# Designing a minibinder against MopA

The target was the molybdenum-pterin-binding protein MopA from Gammaproteobacteria.

Target sequence: MVDSNAQSAPSTAGQLTGNLFLQTGSSSAFAAQQIDLLRAVKLTGSISKAAKEVGISYKTAWDRIDAMNNLSAEPLVLRASGGAKGGGTQLTHLGERIIDGFQALMNEHAQFLARLGEQLHSLEDIANFVRSEQAMTSVRNQFRGQVVSLEHGAVNTEVVIDIGSVQPLVAIISRDSAEQLGLRAGKQAIAMVSESSILLSKETTLATSARNRLIGSVVRITEGAVNSDITIDLGQNKTLNAVITNTSLHELALQSNDQVAAIFKAPSVILMKAD

Starting minibinder: SLAELIASEETEHLDQAAFLRSSPLRDANGKPLALVSEVEYRVNGRIITARAVRYEDDDGDIQVEVEAEETPEEEEE

Co-folded model of the target and the binder:
């Protein structure tokens, strides 16, 4: 009879946690608690009710809202006085855009940490990943381009951008963002694509729902502990960098000089002002 | 994982540097706020903490500064 006590169980389980926040100097300025408060304001229309919803005092809620409004020339929260029944507090369009964008970042960060904690068994791998995730951010996939066309929908705008490659890029951004950037045909913009947003396929004619498909040749493969960095030559002195798992690298049998399609969705393209 | 998010057609994907560059949020001096990732991993009496700070420098370029530290959770035996 073998010992059935817990003494035979492994004891190497780890816990990976993290926070993502905006900072001014050494102080936190915008984090999960601000998101929760702003959402409660959106849902309830009242600072008093929002404070109750998130479990803080009315004074604390007021102070946080004032501090958040000071982070931008445009307010994130409007208090209607005299014109709204029962207080009439609401988010501005800017407030909504910021909380949606930051929530998406927090979700991606949390999901990645959760998956990483399942797959890594070494403390060195986690330290290297944090360094790698920061060093491998999408600053490398920045393309100056010219707007070819815009198509306005009800809430979104589709933008086609010629970056000097064989295929243009397609972005989908909010209507407000297109207006704030002043996008018109002929205008210059910077398009950014996260390295982790890019799917690779050796089937270069693969039909997908993704609007972006750039064909190129693999020119460098750098294998890390869990992920590999793939550099793709698009021609015309343009390169694209993608990050894929080591399992995917091996399953695809990628090698230098392979032709690949780099595939990514139009909402994954970020547009910024060109200076 | 980010790969699973990319496979989802319903999920918009934003990257941290692009968010920071496009954000209108500014401190009292008119400087963009920095984006900070803090990570802690605890296993077998070891603690790894890591902190990455992304910020816009004076030239408008996004910079990242990373620190990582390993500390024993217990020193007494």
């Amino acid at each position: 009879m073998v010992d059935s006590n817990a003494q035979s169980a492994p004891s190497t389980a780890g816990q990976l946690t993290g926070n993502l926040f905006l900072q001014t100097g050494s102080s936190s300025a915008f984090a999960a608690q601000q998101i929760d408060l702003l959402r409660a304001v959106k849902l309830t229309g009242s600072i008093s009710k929002a404070a109750k919803e998130v479990g803080i005092s009315y004074k604390t809620a007021w102070d946080r809202i004032d501090a958040m409004n000071n982070l931008s020339a445009e307010p994130l929260v409007l208090r209607a006085s005299g014109g709204a029944k029962g207080g009439g507090t609401q988010l501005t369009h800017l407030g909504e855009r910021i909380i949606d964008g930051f929530q998406a970042l927090m979700n991606e960060h949390a999901q990645f940490l959760a998956r990483l904690g399942e797959q890594l068994h070494s403390l060195e791998d986690i330290a290297n990943f944090v360094r790698s995730e920061q060093a491998m951010t999408s600053v490398r996939n920045q393309f100056r381009g010219q707007v070819v066309s815009l198509e306005h929908g009800a809430v979104n705008t589709e933008v086609v951008i010629d970056i000097g490659s064989v295929q243009p890029l397609v972005a989908i951004i909010s209507r407000d963002s297109a207006e704030q950037l002043g996008l018109r045909a002929g205008k210059q913009a910077i398009a950014m694509v996260s390295e982790s947003s890019i799917l690779l396929s050796k089937e270069t004619t693969l039909a997908t729902s993704a609007r972006n498909r750039l064909i190129g040749s693999v020119v460098r493969i750098t294998e890390g502990a869990v992920n590999s960095d793939i550099t793709i030559d698009l021609g015309q002195n343009k390169t694209l960098n993608a990050v894929i798992t080591n399992t995917s690298l091996h399953e695809l049998a990628l090698q230098s000089n392979d032709q690949v399609a780099a595939i990514f969705k139009a909402p994954s393209v970020i547009l910024m002002k060109a200076d | 994982s980010l790969a699973e998010l990319i496979a989802s057609e319903e999920t918009e994907h934003l990257d941290q540097a692009a968010f920071l560059r496009s954000s209108p949020l500014r401190d009292a001096n008119g400087k963009p706020l920095a984006l900070v990732s803090e990570v802690e991993y605890r296993v077998n009496g070891r603690i790894i903490t890591a902190r990455a700070v992304r910020y816009e420098d004076d030239d408008g370029d996004i910079q990242v500064e990373v620190e990582a530290e390993e500390t024993p959770e217990e020193e007494e035996e």

Every structure and every effect on binding described here came from computation and an interface score, not from experiment.

## Binder strand 1 and the preceding loop

The first variant carried L25V, in a binder loop where leucine rested against the target's L71 and I98. It was far inferior to its parent, the starting design, by the score. No reliable binding arrangement emerged, so its contacts could not be read. Valine is shorter and branches closer to the backbone, and it may have failed to reach this hydrophobic patch.

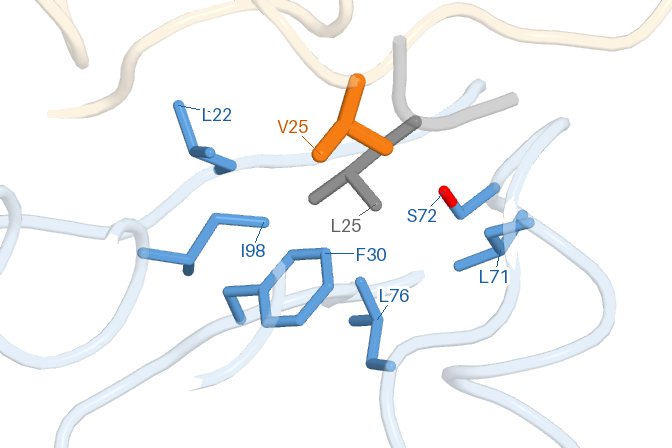
L25V near target L71 and I98, with the old side chain gray, the new one orange and target residues blue. Only one of the repeated predictions is pictured each time, with dashes for its possible hydrogen bonds; the text follows the consensus of the predictions, so the two can differ.

S37L replaced a serine in binder strand 1 that hydrogen-bonded to target H109. This variant was expected to be a much weaker binder. Again, the model could not place it with confidence. Leucine adds bulk and has no hydroxyl, so crowding and loss of the bond were both plausible causes.

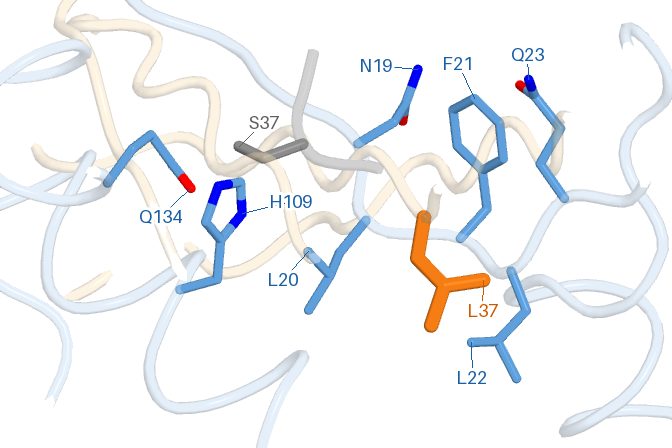
S37L laid onto the earlier design's pose, near target L20 and H109.

S37K exchanged the same serine, the partner of target H109, for lysine. The substitution was computed to be unfavorable, though less severely than leucine. The binder shifted, and lysine lay against target L20 and H109 without the hydrogen bond. Together, the two variants suggested that this site suited a small polar side chain, and serine stayed.

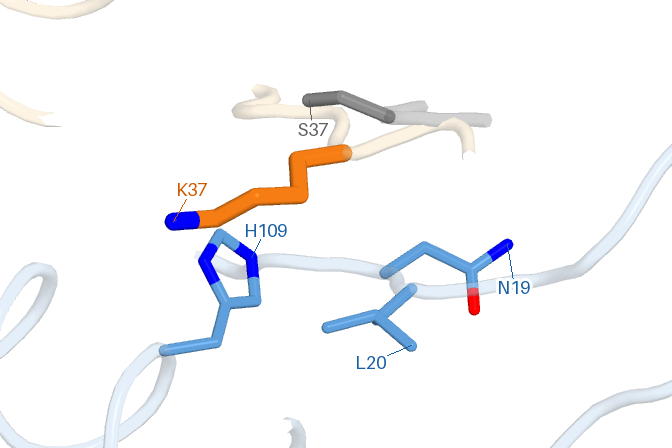
S37K near target L20 and H109, with the old binder laid onto the new pose.

## The binder's helices

L5A shortened a leucine in helix 1 that had no consistent target contact. The score was essentially unchanged, and leucine was retained. In a shifted pose, alanine only grazed target F112 and L116; there had probably been little packing to lose.

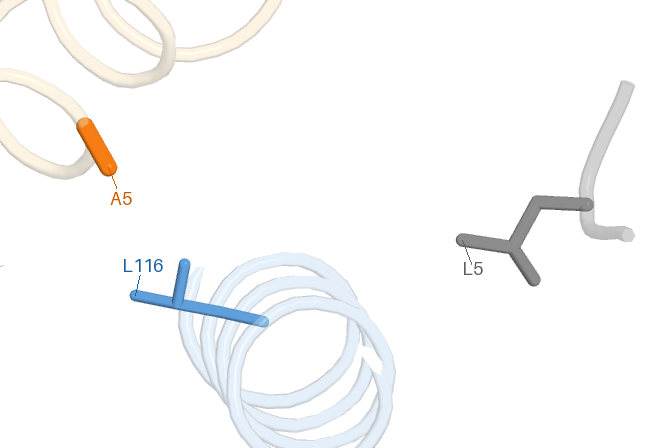
L5A near target L116, with the old binder laid onto the new pose.

R21E reversed the charge of a helix 2 residue that also lacked a lasting target contact. This variant was superior by the score and became the parent. Glutamate found no steady partner either, but the binder moved: its I6 now packed against target L116 and L120, and its E9 against L116. Meanwhile, binder F19 lost target F102, and binder Y41 lost target I126. Better seating of helix 1 may have supplied the gain, although the contacts did not reveal how the charge reversal brought that about.

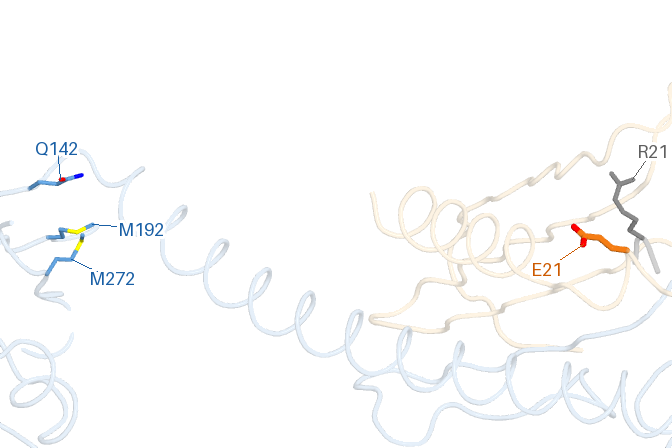
R21E with target Q142, M192 and M272.

L2E put a charge into helix 1, where leucine brushed target L120 and L123. A weaker binder was predicted, and the substitution was dropped. Glutamate made no stable contact, and the pose changed. Binder I6 left target L116 and L120, and binder E9 left F112. New packing by binder F19 on target F102, and by binder L25 on target L22 and S72, apparently did not compensate. Even a lightly touching leucine may have helped hold the helix against a nonpolar surface.

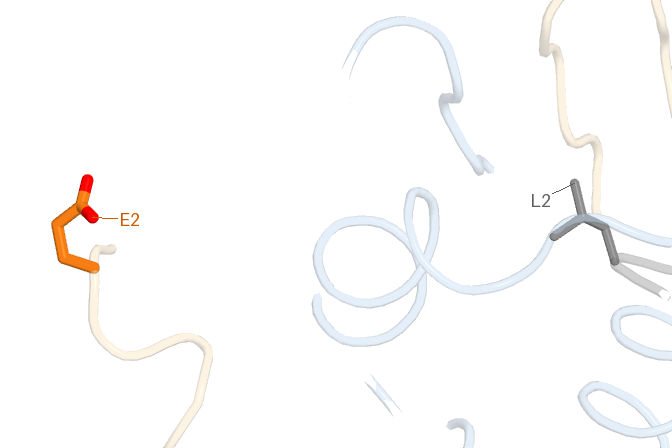
L2E, with the old binder laid onto the new pose and no target residue close enough to draw.

## Along strand 1 and the loops

E40D shortened a strand 1 residue whose backbone hydrogen-bonded to that of target T17. It was computed to be neutral and was not adopted. Aspartate kept the bond, as was reasonable for an interaction made by main-chain atoms.

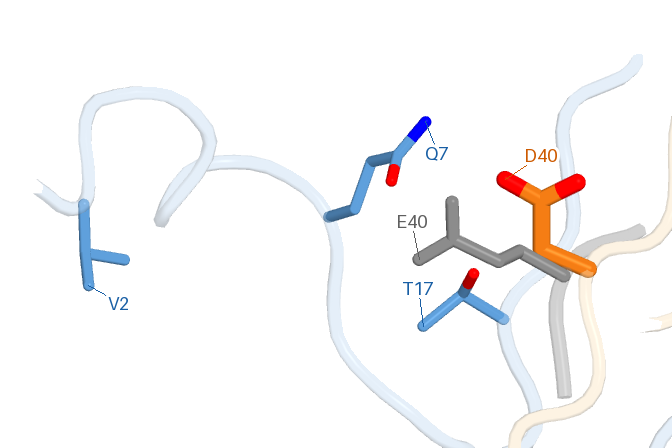
E40D near target V2, Q7 and T17.

A17V enlarged a binder loop residue that only just reached target L105. Predicted binding stayed about the same, so alanine remained. Valine's contact with L105 was equally marginal, suggesting that the extra carbons added little buried surface.

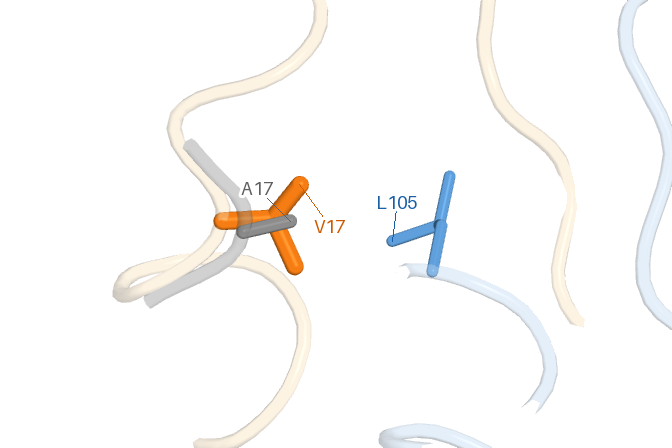
A17V near target L105, with the old binder laid onto the new pose.

N44K altered the loop after strand 1, where asparagine had no dependable target contact. By the score, variant and parent were comparable, and the parent stood. Lysine also failed to settle on the target, so its positive charge apparently gained nothing.

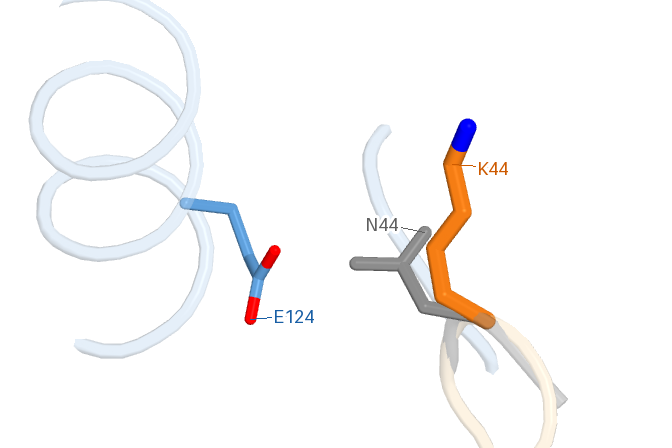
N44K near target E124.

E40M made the side chain nonpolar at the position paired with target T17. No appreciable change in affinity was expected, and glutamate was kept. The backbone bond persisted, while binder F19 regained target F102. With aspartate and methionine both tolerated, the main chain seemed to do the work here.

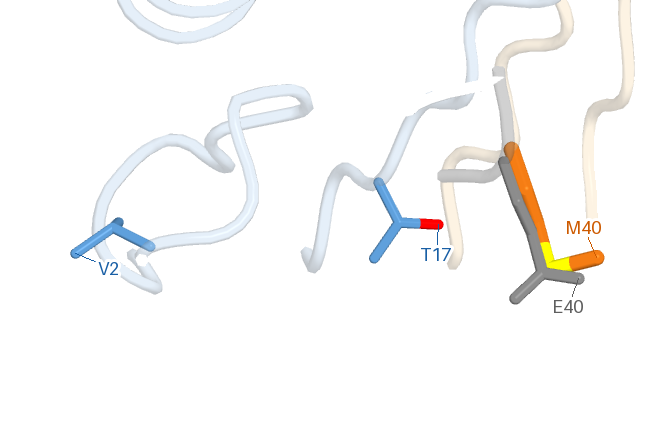
E40M near target V2 and T17.

L35V trimmed a strand 1 leucine that packed against target L20 and L22. The result was level with the parent by the score and was not carried forward. Valine held L22 but lost L20, and binder F19 again met target F102. Valine's preference for strands may have offset its shorter reach.

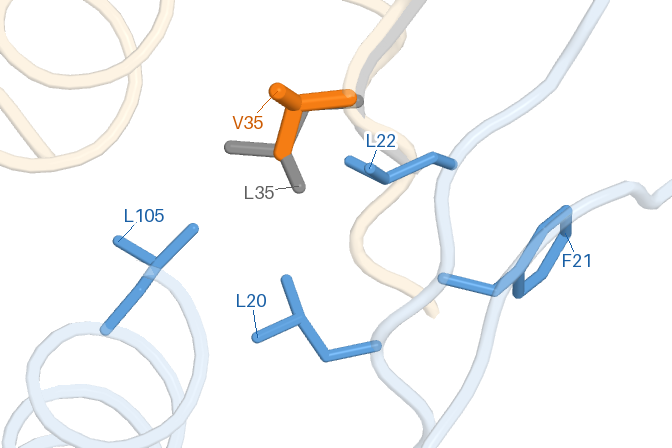
L35V among target L20, F21, L22 and L105.

## Helix 1 and the tip of strand 1

H13F replaced a helix 1 histidine that lay against target H109 and F112. The variant was expected to be a stronger binder and took over as parent, with R21E retained. Phenylalanine preserved those contacts and added target E108. Its larger, nonpolar ring probably covered this helical face better and cost less to remove from water. Binder F19 also recovered target F102, but that contact had appeared in neutral and inferior variants, making it an unlikely sole explanation.

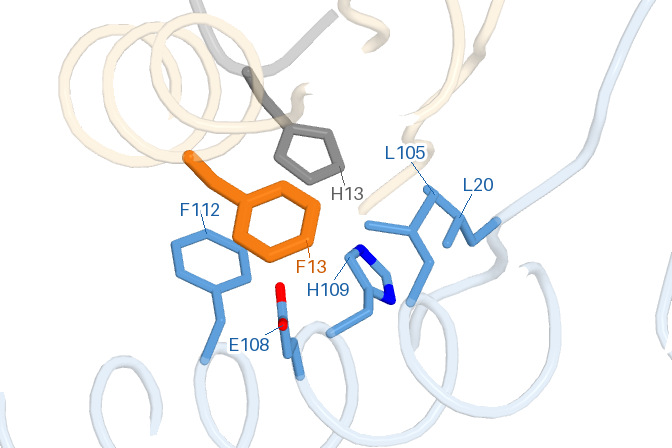
H13F beside target E108, H109 and F112.

Y41M removed a strand 1 aromatic ring that touched target G14, Q15, L16 and L120. The change was computed to be unfavorable and was discarded. Methionine kept all but Q15. Nearby, binder R42 lost its backbone bond to target Q15, and binder V43 lost target G14. Although binder L5 gained target L120 and binder V39 gained L113, the flexible methionine seemed less able to brace the end of the strand.

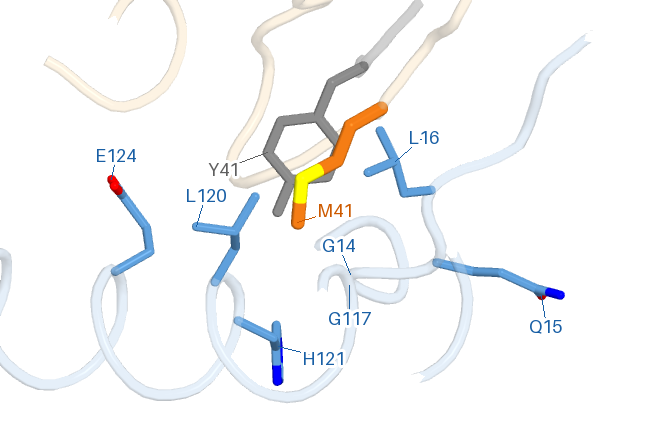
Y41M near target G14, Q15, L16 and L120.

L5I changed the branching of a helix 1 leucine that by now rested on target Q119. The score hardly moved, and the parent was kept. Isoleucine packed on target L123 instead, apparently an even trade and consistent with the earlier tolerance of alanine.

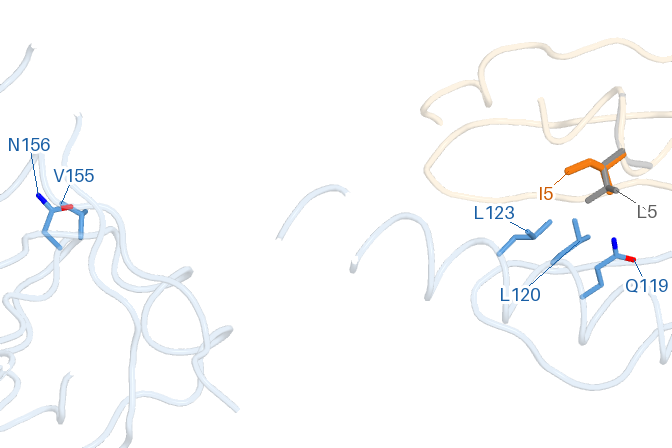
L5I near target Q119, L120 and L123.

N44G removed a binder loop side chain that, in this parent, skimmed target S11, T12, E124 and N128. Binding was predicted to be similar, so asparagine stayed. Glycine had no regular target contact, while binder L33 picked up target Q23. As with lysine, the result implied that this side chain contributed little.

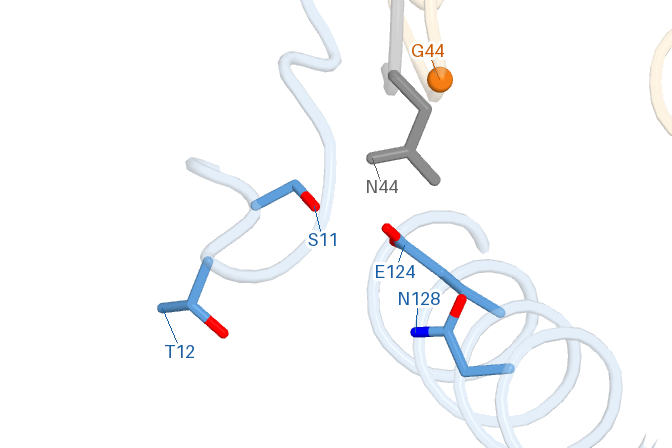
N44G near target S11, T12, E124 and N128.

Y41V put a small branched residue in place of the tyrosine spanning target G14, Q15, L16 and L120. It proved inferior by the score and was set aside. Valine reached only L16 and L120, and binder I6 lost target L120. Both replacements for tyrosine had given up Q15, suggesting that its broad ring helped bridge the target's strand and helix.

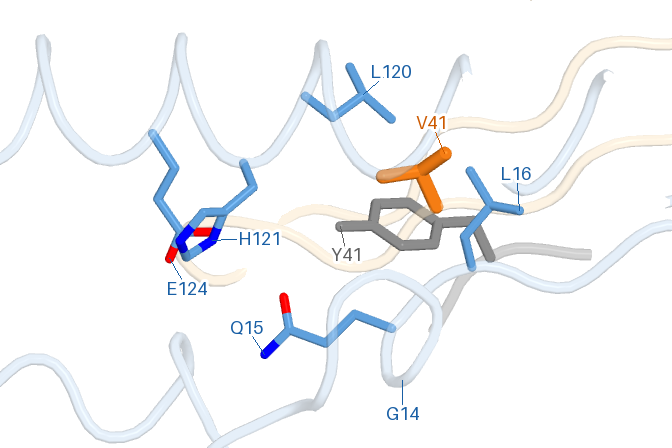
Y41V near target G14, Q15, L16 and L120.

## The assembled interface

The best design combined R21E and H13F and was far superior to the start by the score, with a confidently predicted interface.

Final minibinder: SLAELIASEETEFLDQAAFLESSPLRDANGKPLALVSEVEYRVNGRIITARAVRYEDDDGDIQVEVEAEETPEEEEE

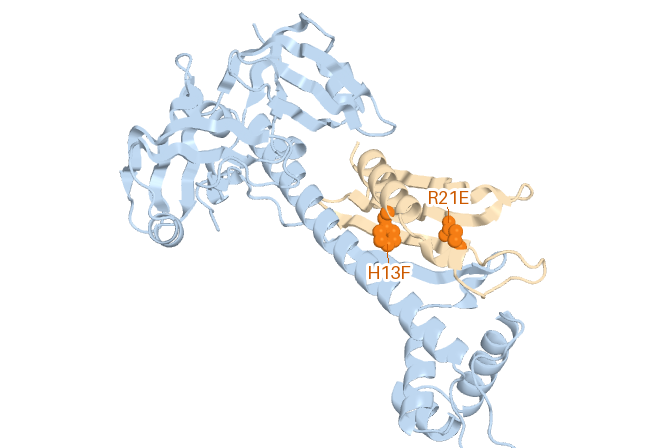
The final complex, with the target pale blue, the binder pale orange and the side chains at binder positions 13 and 21 as orange spheres.

## What MopA asked of a binder

The predictions favored a binder strand paired along the target's, with backbone bonds from binder A34, V36, E38, E40 and R42 to target Q23, F21, N19, T17 and Q15, respectively. Within that strand, they preferred a small hydrogen-bonding residue at position 37, facing target H109, and tyrosine's broad ring at 41.

Against the target's helices, they favored nonpolar side chains: leucine at binder position 25 for target L71 and I98, phenylalanine at 13 for target H109 and F112, and leucine over glutamate at 2. Binder I6 and F19 extended this packing but were never substituted. Glutamate was preferred to arginine at binder position 21, seemingly for indirect reasons.

Binder positions 5, 17, 35, 40 and 44 tolerated the substitutions tried. The predictions argued against enlarging binder S37, shortening L25, removing the ring of Y41 or placing a negative charge at L2.